Substitutions in a nanobody against a bacterial acylphosphatase

The target is acylphosphatase from a Deltaproteobacteria bacterium: MRENDKKAFRFKVTGRVQGVAYRYYAQKKANELGVNGWIRNLSDGSVEGVVEGEEDAAIGFITWCKEGPRMAIVESIDIEPIEVEGFTEFSIKS

The starting nanobody, numbered sequentially along its chain: QVQLVETGGGLVQPGGSLRLSCTASGFTFSNNIATWYRQAPGKQRELVAVIISSGGLTNYTDSVRGRFTISRDNTKNMVYLQMNSLKPEDTAVYYCNVGSPMSWGQGTQVTVSS

Folding the sequences together gives this model.
């Protein structure tokens, strides 16, 4: 059952990841893969968020985050498995 | 300086097995994700397997699912790829990556031929 297969992860991405439309392209990718959650810029220049969805799709989203959009330079990505919360969309937070 | 060293490749017959190893030297273990990629002659590099640092969650490209197993040993800074039931289509140079895709090692050649 799809609900029983859901996984959730908190992620944090560092590098040249703000000012490169990272959050916009992350949201597009999340919608493409059918995953939910949120993403925001942090004051230290990093980007963080949560992704929730079917295991393959959620890992696919995280794999995209490792590369980022064309103008991004990702230096590291930190991932933490978390409990499923039940998100219904993938939103950009400011 | 981060270095990635892949080992364990070789020549095997169809149906055979190989175990690839990847050593990450330098300071790389702030990352929670490790990957194996492969590149066959004349083709683009493709994702093979992914493992998250907790060790509990993995994913594979469809063509290797059920035959390959990715694992990691965080105490030794090692990532592994156990490859069973090898097929000629698995012939490629295999690369690991732990962290940013900015750096690549030399890779390790896997050749599956009778």
């Amino acid at each position: 059952m799809r609900e029983n297969d859901k996984k959730a992860f908190r992620f944090k991405v560092t590098g040249r990841v703000q000012g490169v439309a990272y959050r916009y392209y992350a949201q597009k990718k999340a919608n493409e893969l059918g995953v939910n959650g949120w993403i925001r810029n942090l004051s230290d220049g990093s980007v963080e968020g949560v992704v929730e969805g079917e295991e393959d799709a959620a890992i696919g989203f995280i794999t995209w985050c490792k590369e980022g959009p064309r103008m991004a330079i990702v230096e590291s990505i930190d991932i933490e498995p978390i409990e499923v919360e039940g998100f219904t969309e993938f939103s950009i937070k400011s | 300086q981060v270095q990635l060293v892949e080992t364990g490749g070789g020549l095997v017959q169809p149906g055979g097995s190989l175990r690839l190893s990847c050593t990450a030297s330098g300071f790389t273990f702030s990352n929670n994700i490790a990957t194996w990629y492969r590149q066959a002659p004349g083709k683009q590099r493709e994702l093979v397997a992914v493992i998250i640092s907790s060790g509990g969650l993995t994913n594979y490209t469809d063509s290797v699912r059920g035959r390959f197993t990715i694992s990691r040993d965080n105490t030794k800074n090692m990532v592994y790829l156990q490859m069973n039931s090898l097929k000629p289509e698995d012939t490629a140079v295999y690369y690991c990556n732990v962290g940013s895709p900015m750096s690549w090692g030399q890779g390790t050649q896997v050749t599956v031929s009778s």

None of these binders was made or assayed, so every structure and binding effect is a prediction.

1. What is modeled first is Ile52→Val in CDR2, and it appears to impair binding. Valine is one carbon smaller, but neither version docks convincingly, so no particular contact can be blamed. The starting sequence remains the working design.

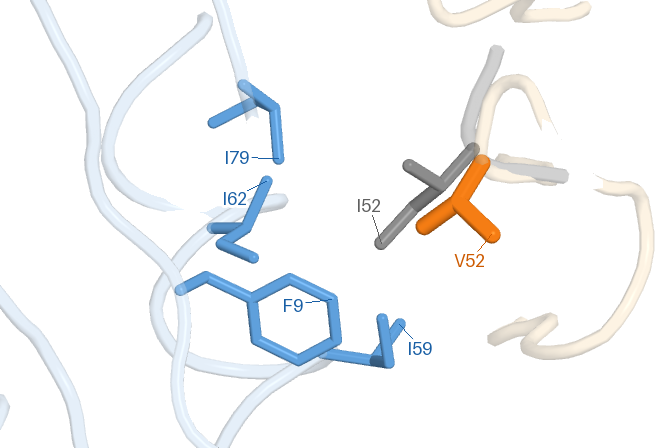
Ile52→Val with target Phe9, Ile59, Ile62 and Ile79, showing the old side chain in gray, the new in orange and target residues in blue. Here and below, any dashes link polar atoms that lie close in one sampled model; the text goes by what most predictions agree on, which may be fewer bonds.

2. Ser30→Asn + Ser100→Gln, compared with the working design, is predicted to reduce affinity. These substitutions put larger polar groups in CDR1 and CDR3, but the placement on the target stays uncertain and offers no explanation.

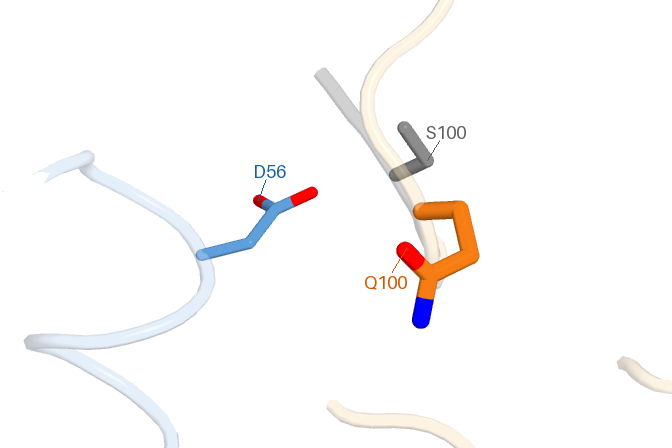
Ser100→Gln with target Asp56, the old binder overlaid on the new pose.

3. If we introduce Ser100→Thr, the model gives looser binding. Threonine keeps the hydroxyl and adds a methyl branch to CDR3. Again there are no reliable contacts to interpret.

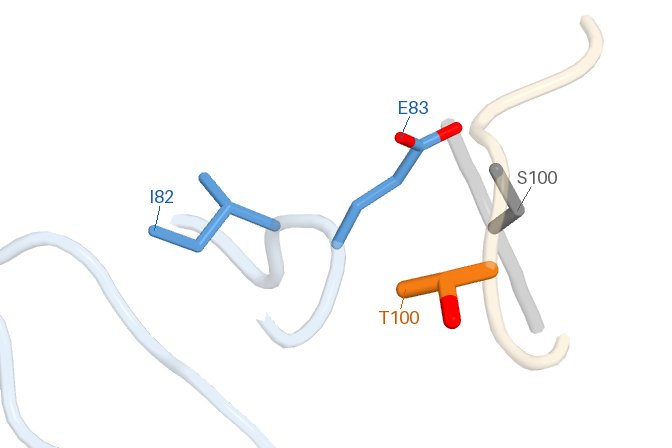
Ser100→Thr with target Ile82 and Glu83, the old binder overlaid on the new pose.

4. Model output for Leu57→Thr: impaired binding. This CDR2 side chain becomes smaller and more polar, which could cost hydrophobic packing, though the docking is too uncertain to tell.

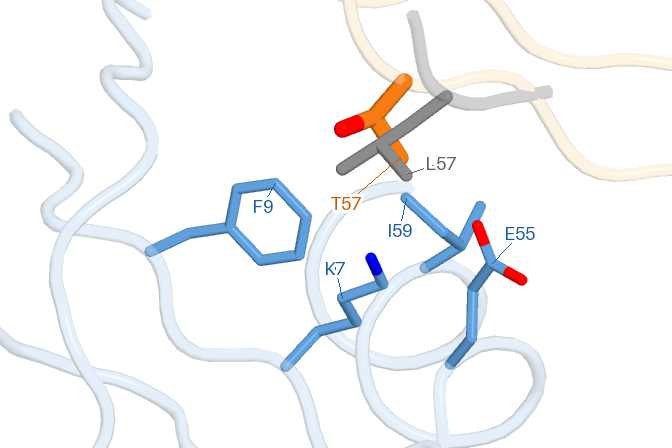
Leu57→Thr with target Lys7, Phe9, Glu55 and Ile59.

5. I'd call Ser53→Gly a predicted winner, and it enters the working design. The complex now has a credible arrangement, yet Gly53 makes no lasting contact with the target. The benefit may be indirect, since glycine lets CDR2 adopt backbone angles that serine disfavors.

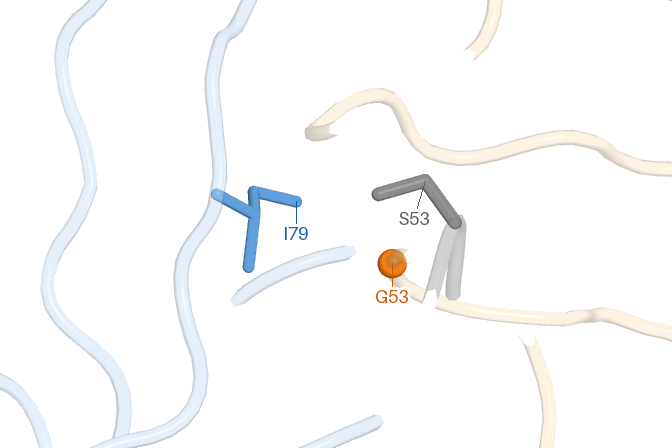
Ser53→Gly with target Ile79.

6. Here we model Ile33→Val in CDR1, and it appears to weaken binding. Ile33 packs against target Lys66 and Ile79, whereas valine meets Lys66 and Ile77 and hydrogen-bonds to Lys66 through its backbone. Binder Tyr37 and Gly99 also gain hydrogen bonds, to target Glu67 and Lys66 respectively. The longer side chain's reach to Ile79 may matter more than these additions.

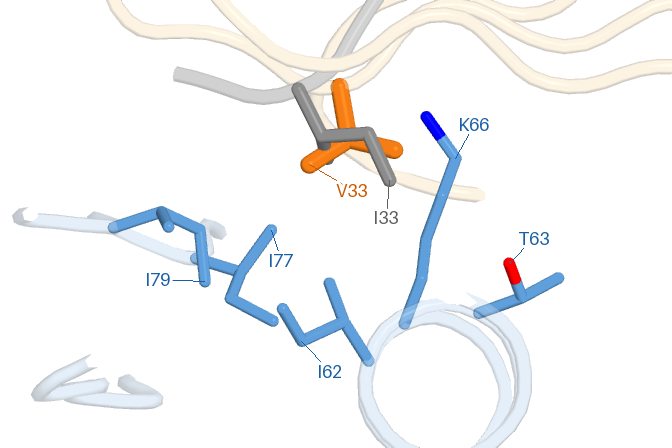
Ile33→Val with target Lys66, Ile77 and Ile79.

7. Asn97→Leu + Gly99→Ser, compared with the working design, is predicted to reduce affinity sharply. In CDR3, Asn97 hydrogen-bonds to target Lys66 through both side chain and backbone, while Gly99 grazes the target strand from Glu75 to Ile77. The mutant has no dependable pose. Leucine lacks the polar amide and serine may crowd the strand, so either could be responsible.

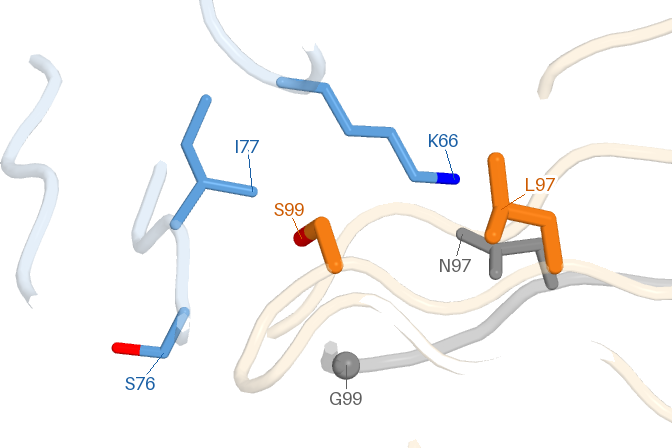
Asn97→Leu + Gly99→Ser with target Lys66, Ser76 and Ile77, overlaid on the earlier pose.

8. If we introduce Asn97→His + Pro101→Tyr, the model gives much looser binding. The docking becomes unreliable, leaving no clear replacement for Asn97's bonds to target Lys66 or Pro101's packing against target Lys66 and Val74. Both new CDR3 residues are bulkier and may fit poorly, but their effects cannot be separated.

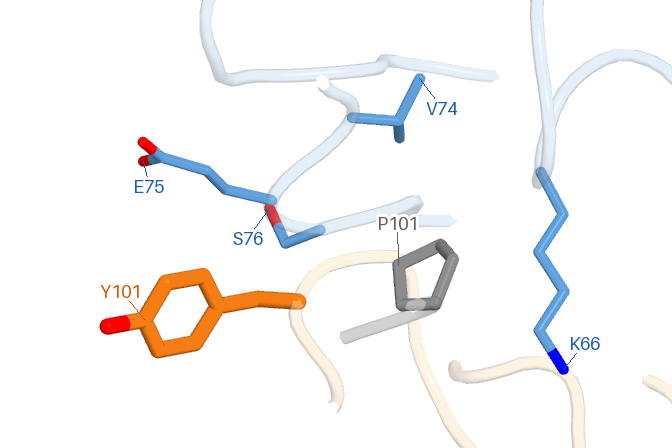
Pro101→Tyr with target Lys66, Val74, Glu75 and Ser76, overlaid on the earlier pose.

9. Model output for Asn31→Ser + Asn32→Asp: severely impaired binding. In CDR1, Asn31 only brushes target Ile79, and Asn32 brushes target Ile77 and Asp78, yet the mutant loses its defined placement. Repulsion between the new aspartate and Asp78 is one possible cause, and an altered loop shape is another.

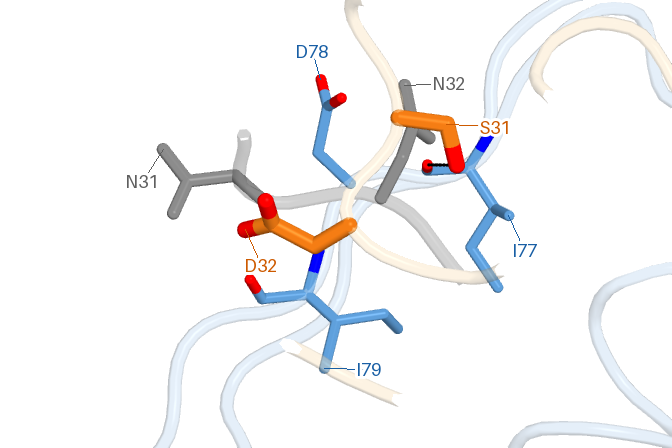
Asn31→Ser + Asn32→Asp with target Ile77, Asp78 and Ile79.

10. I'd call Asn97→Asp a predicted loser. A carboxylate might seem an ideal partner for target Lys66, but the hydrogen-bonded arrangement gives way to an uncertain pose. This single substitution suggests that the site prefers a compact neutral amide, which also fits the leucine and histidine mutants.

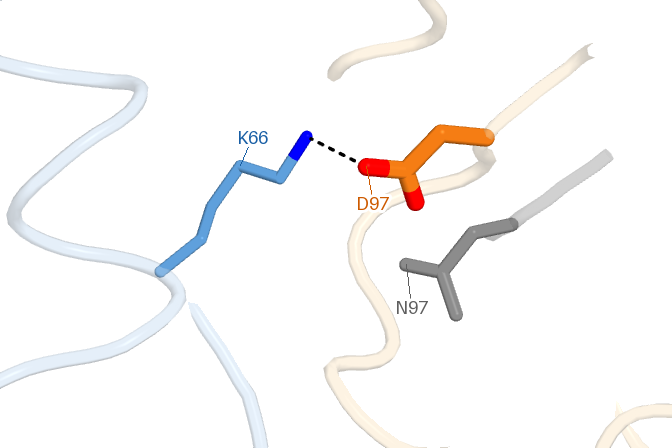
Asn97→Asp with target Lys66.

11. What is modeled in this case is Pro101→Ile, and it appears to impair binding. Proline rests against target Lys66 and Val74, while the isoleucine mutant finds no trustworthy placement. Both residues are nonpolar, so proline's contribution may be the backbone restraint that shapes CDR3.

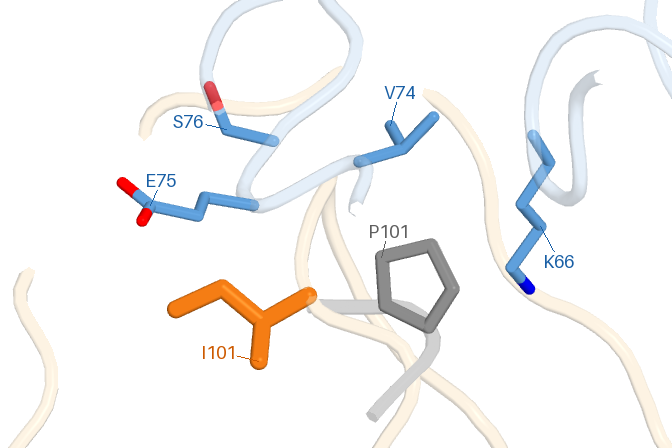
Pro101→Ile with target Lys66, Val74, Glu75 and Ser76, overlaid on the earlier pose.

12. Gly53→Ser + Met102→Ala, compared with the working design, is predicted to reduce affinity greatly. Alanine removes most of the CDR3 side chain that packs against target Ile73, and the docking becomes unconvincing. Serine also undoes the earlier gain at position 53, so the loss cannot be assigned to alanine alone.

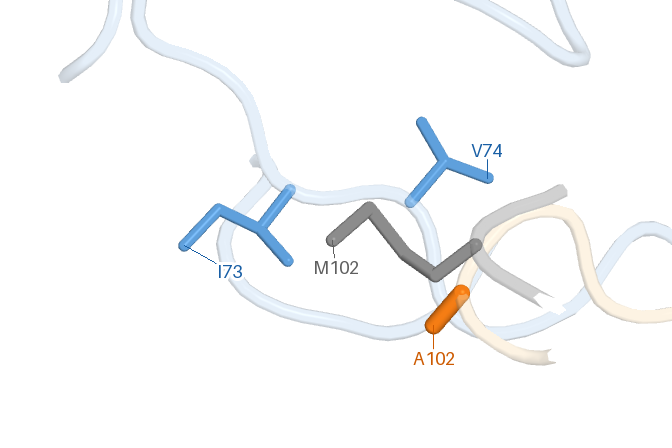
Met102→Ala with target Ile73 and Val74.

13. If we introduce Asn59→His + Met102→Ile, the model gives much tighter binding, and both join the working design. In CDR2, Asn59 hydrogen-bonds to target Asp56 and packs against target Ile59. Histidine keeps these partners, adds a hydrogen bond to target Glu55 and lays its ring against both acids. Ile102 trades methionine's contact with target Ile73 for packing along Lys66 and Val74 through Ile77, with a backbone-to-backbone hydrogen bond to Glu75. Its branched shape may favor this strand-like pairing, although neither substitution is tested alone here. Elsewhere, binder Tyr37 and Ser54 gain hydrogen bonds to target Lys66 and Glu80 respectively, binder Ile52 shifts from target Ile59 to Pro81, and binder Ile33 leaves Lys66.

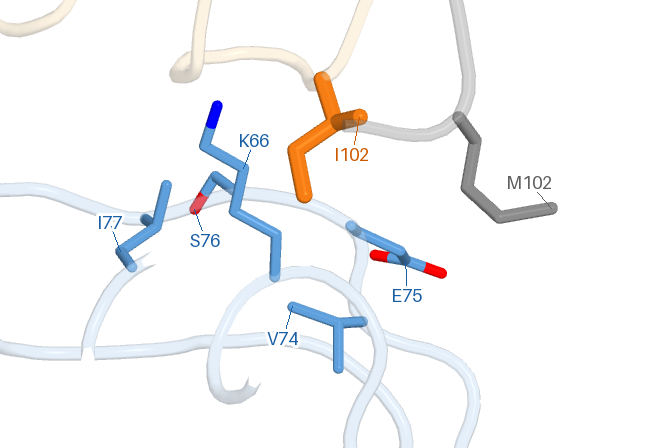
Met102→Ile with target Lys66 and Val74 through Ile77, the old binder overlaid on the new pose.

14. Model output for Val98→Ser + Ser100→Arg: improved binding, so both CDR3 substitutions are carried forward. Ser100 only skims target Ser76 and Ile77, whereas arginine packs against target Ser76 and Asp78 and forms a salt bridge with Asp78. That charge pair plausibly outweighs the loss of binder Ser54's bond to target Glu80. Position 98 has no persistent contact in either form, but an indirect contribution remains possible.

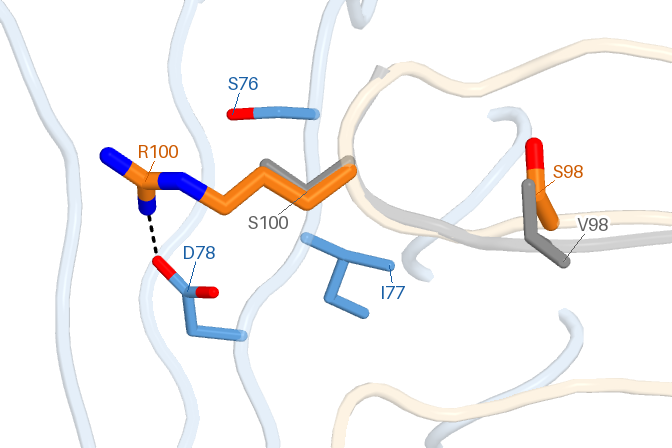
Val98→Ser + Ser100→Arg with target Ser76, Ile77 and Asp78.

15. I'd call Ser54→Asn + Ile102→Phe a predicted loser by a wide margin. CDR2 position 54 gives up only a glancing contact with target Glu80. Phe102, however, abandons isoleucine's broad packing and backbone bond to target Glu75, meeting target Ile73 as methionine did. The ring may be too bulky for the strand pairing. Binder His59 also loses its bond to target Glu55, and new contacts elsewhere with target Lys66 and Ile59 do not compensate.

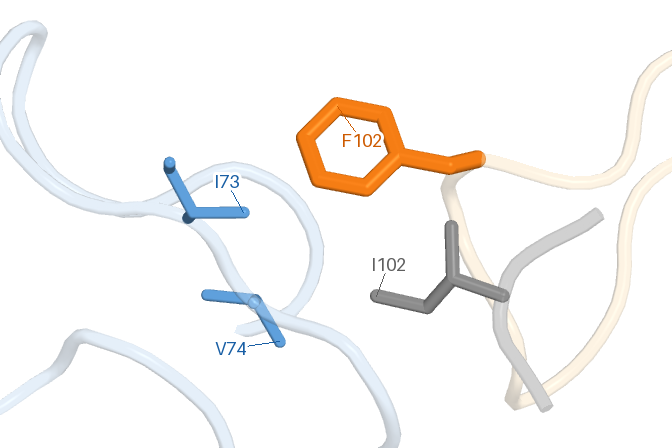
Ile102→Phe with target Ile73 and Val74, the old binder overlaid on the new pose.

16. Here we model Leu57→Asn + Pro101→Ser, and it appears to impair binding severely. Leu57 covers target Phe9 and Pro81, while asparagine keeps Phe9, loses Pro81 and hydrogen-bonds to target Lys7. Pro101 by now only grazes target Glu75 and Ser76. Serine adds a backbone bond to target Lys66, but binder Thr35 and Asn97 lose their bonds to that lysine. Reduced hydrophobic cover and a looser CDR3 would both agree with the earlier single substitutions at these positions.

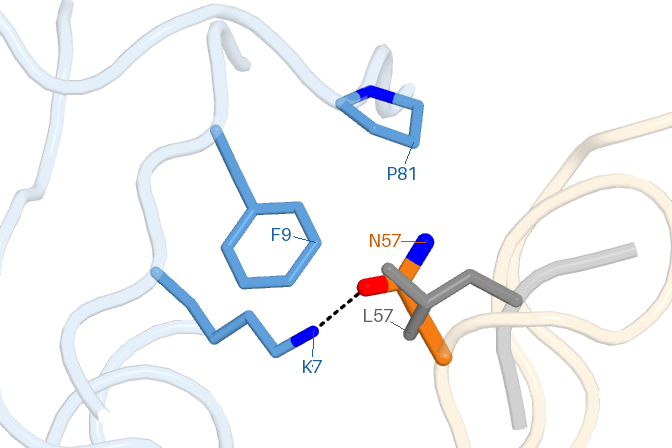
Leu57→Asn with target Lys7, Phe9 and Pro81.

17. His59→Gln, compared with the working design, is predicted to reduce affinity sharply. Glutamine still packs against target Ile59 and bonds to the backbone of target Asp56, but loses the hydrogen bond to Glu55 and the packing against both acids. Binder Tyr37 and Ile52 also leave target Thr63 and Pro81 respectively, while other packing gathers around target Ile59 and Lys66. This isolated change suggests that histidine's ring helps seat the whole interface.

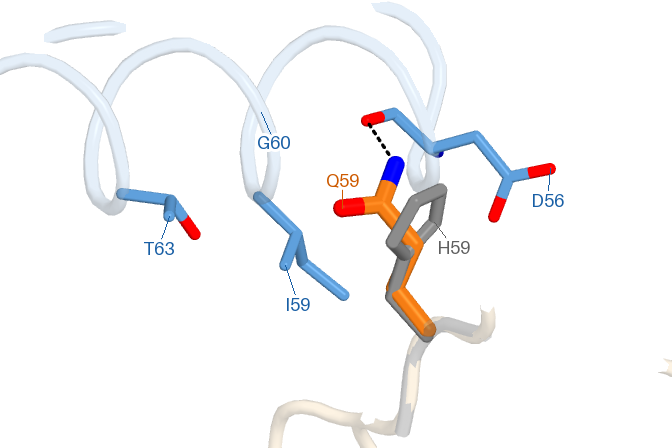
His59→Gln with target Asp56, Ile59, Gly60 and Thr63, the old binder overlaid on the new pose.

The best design is mutant 14, carrying Ser53→Gly + Asn59→His + Val98→Ser + Ser100→Arg + Met102→Ile. It has a confidently modeled interface and is predicted to bind far better than the start: QVQLVETGGGLVQPGGSLRLSCTASGFTFSNNIATWYRQAPGKQRELVAVIIGSGGLTHYTDSVRGRFTISRDNTKNMVYLQMNSLKPEDTAVYYCNSGRPISWGQGTQVTVSS

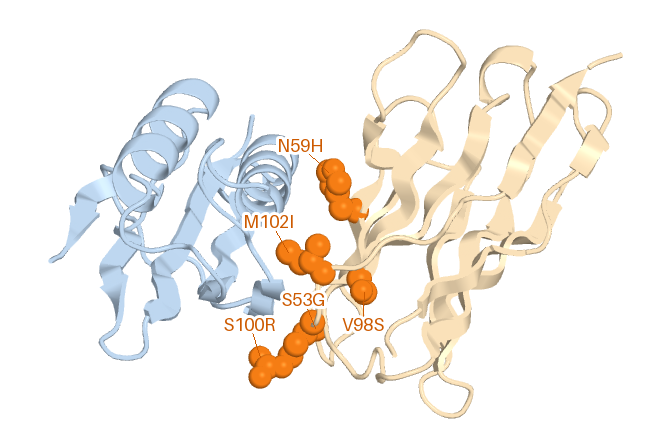
The final complex, with the target pale blue, the binder pale orange and side chains that differ from the start as orange spheres.

Along the target's Glu75–Asp78 strand, the predictions favor backbone pairing by binder Gly99 and Ile102, a branched aliphatic side chain at 102, and a positive Arg100 opposite target Asp78. On the target helix, they favor a hydrogen-bonding ring, His59, beside Glu55 and Asp56, with neutral polar groups from binder Thr35, Tyr37 and Asn97 around Lys66. The target's nonpolar patch of Phe9, Ile79 and Pro81 suits full-sized hydrophobic residues, here Ile33, Ile52 and Leu57. Binder Gly53 and Pro101 seem to help through loop shape.

The predictions argue against shrinking those hydrophobic residues or replacing Asn97, His59 or Pro101. More tentatively, since the evidence comes from paired substitutions, they discourage an aromatic ring at 102 and an acid at 32. Binder Asp62 remains near the like-charged target Asp56, but the mutants that separate them are predicted to bind much worse overall, so a relieved repulsion or an extra hydrogen bond has to be weighed against the packing lost with it.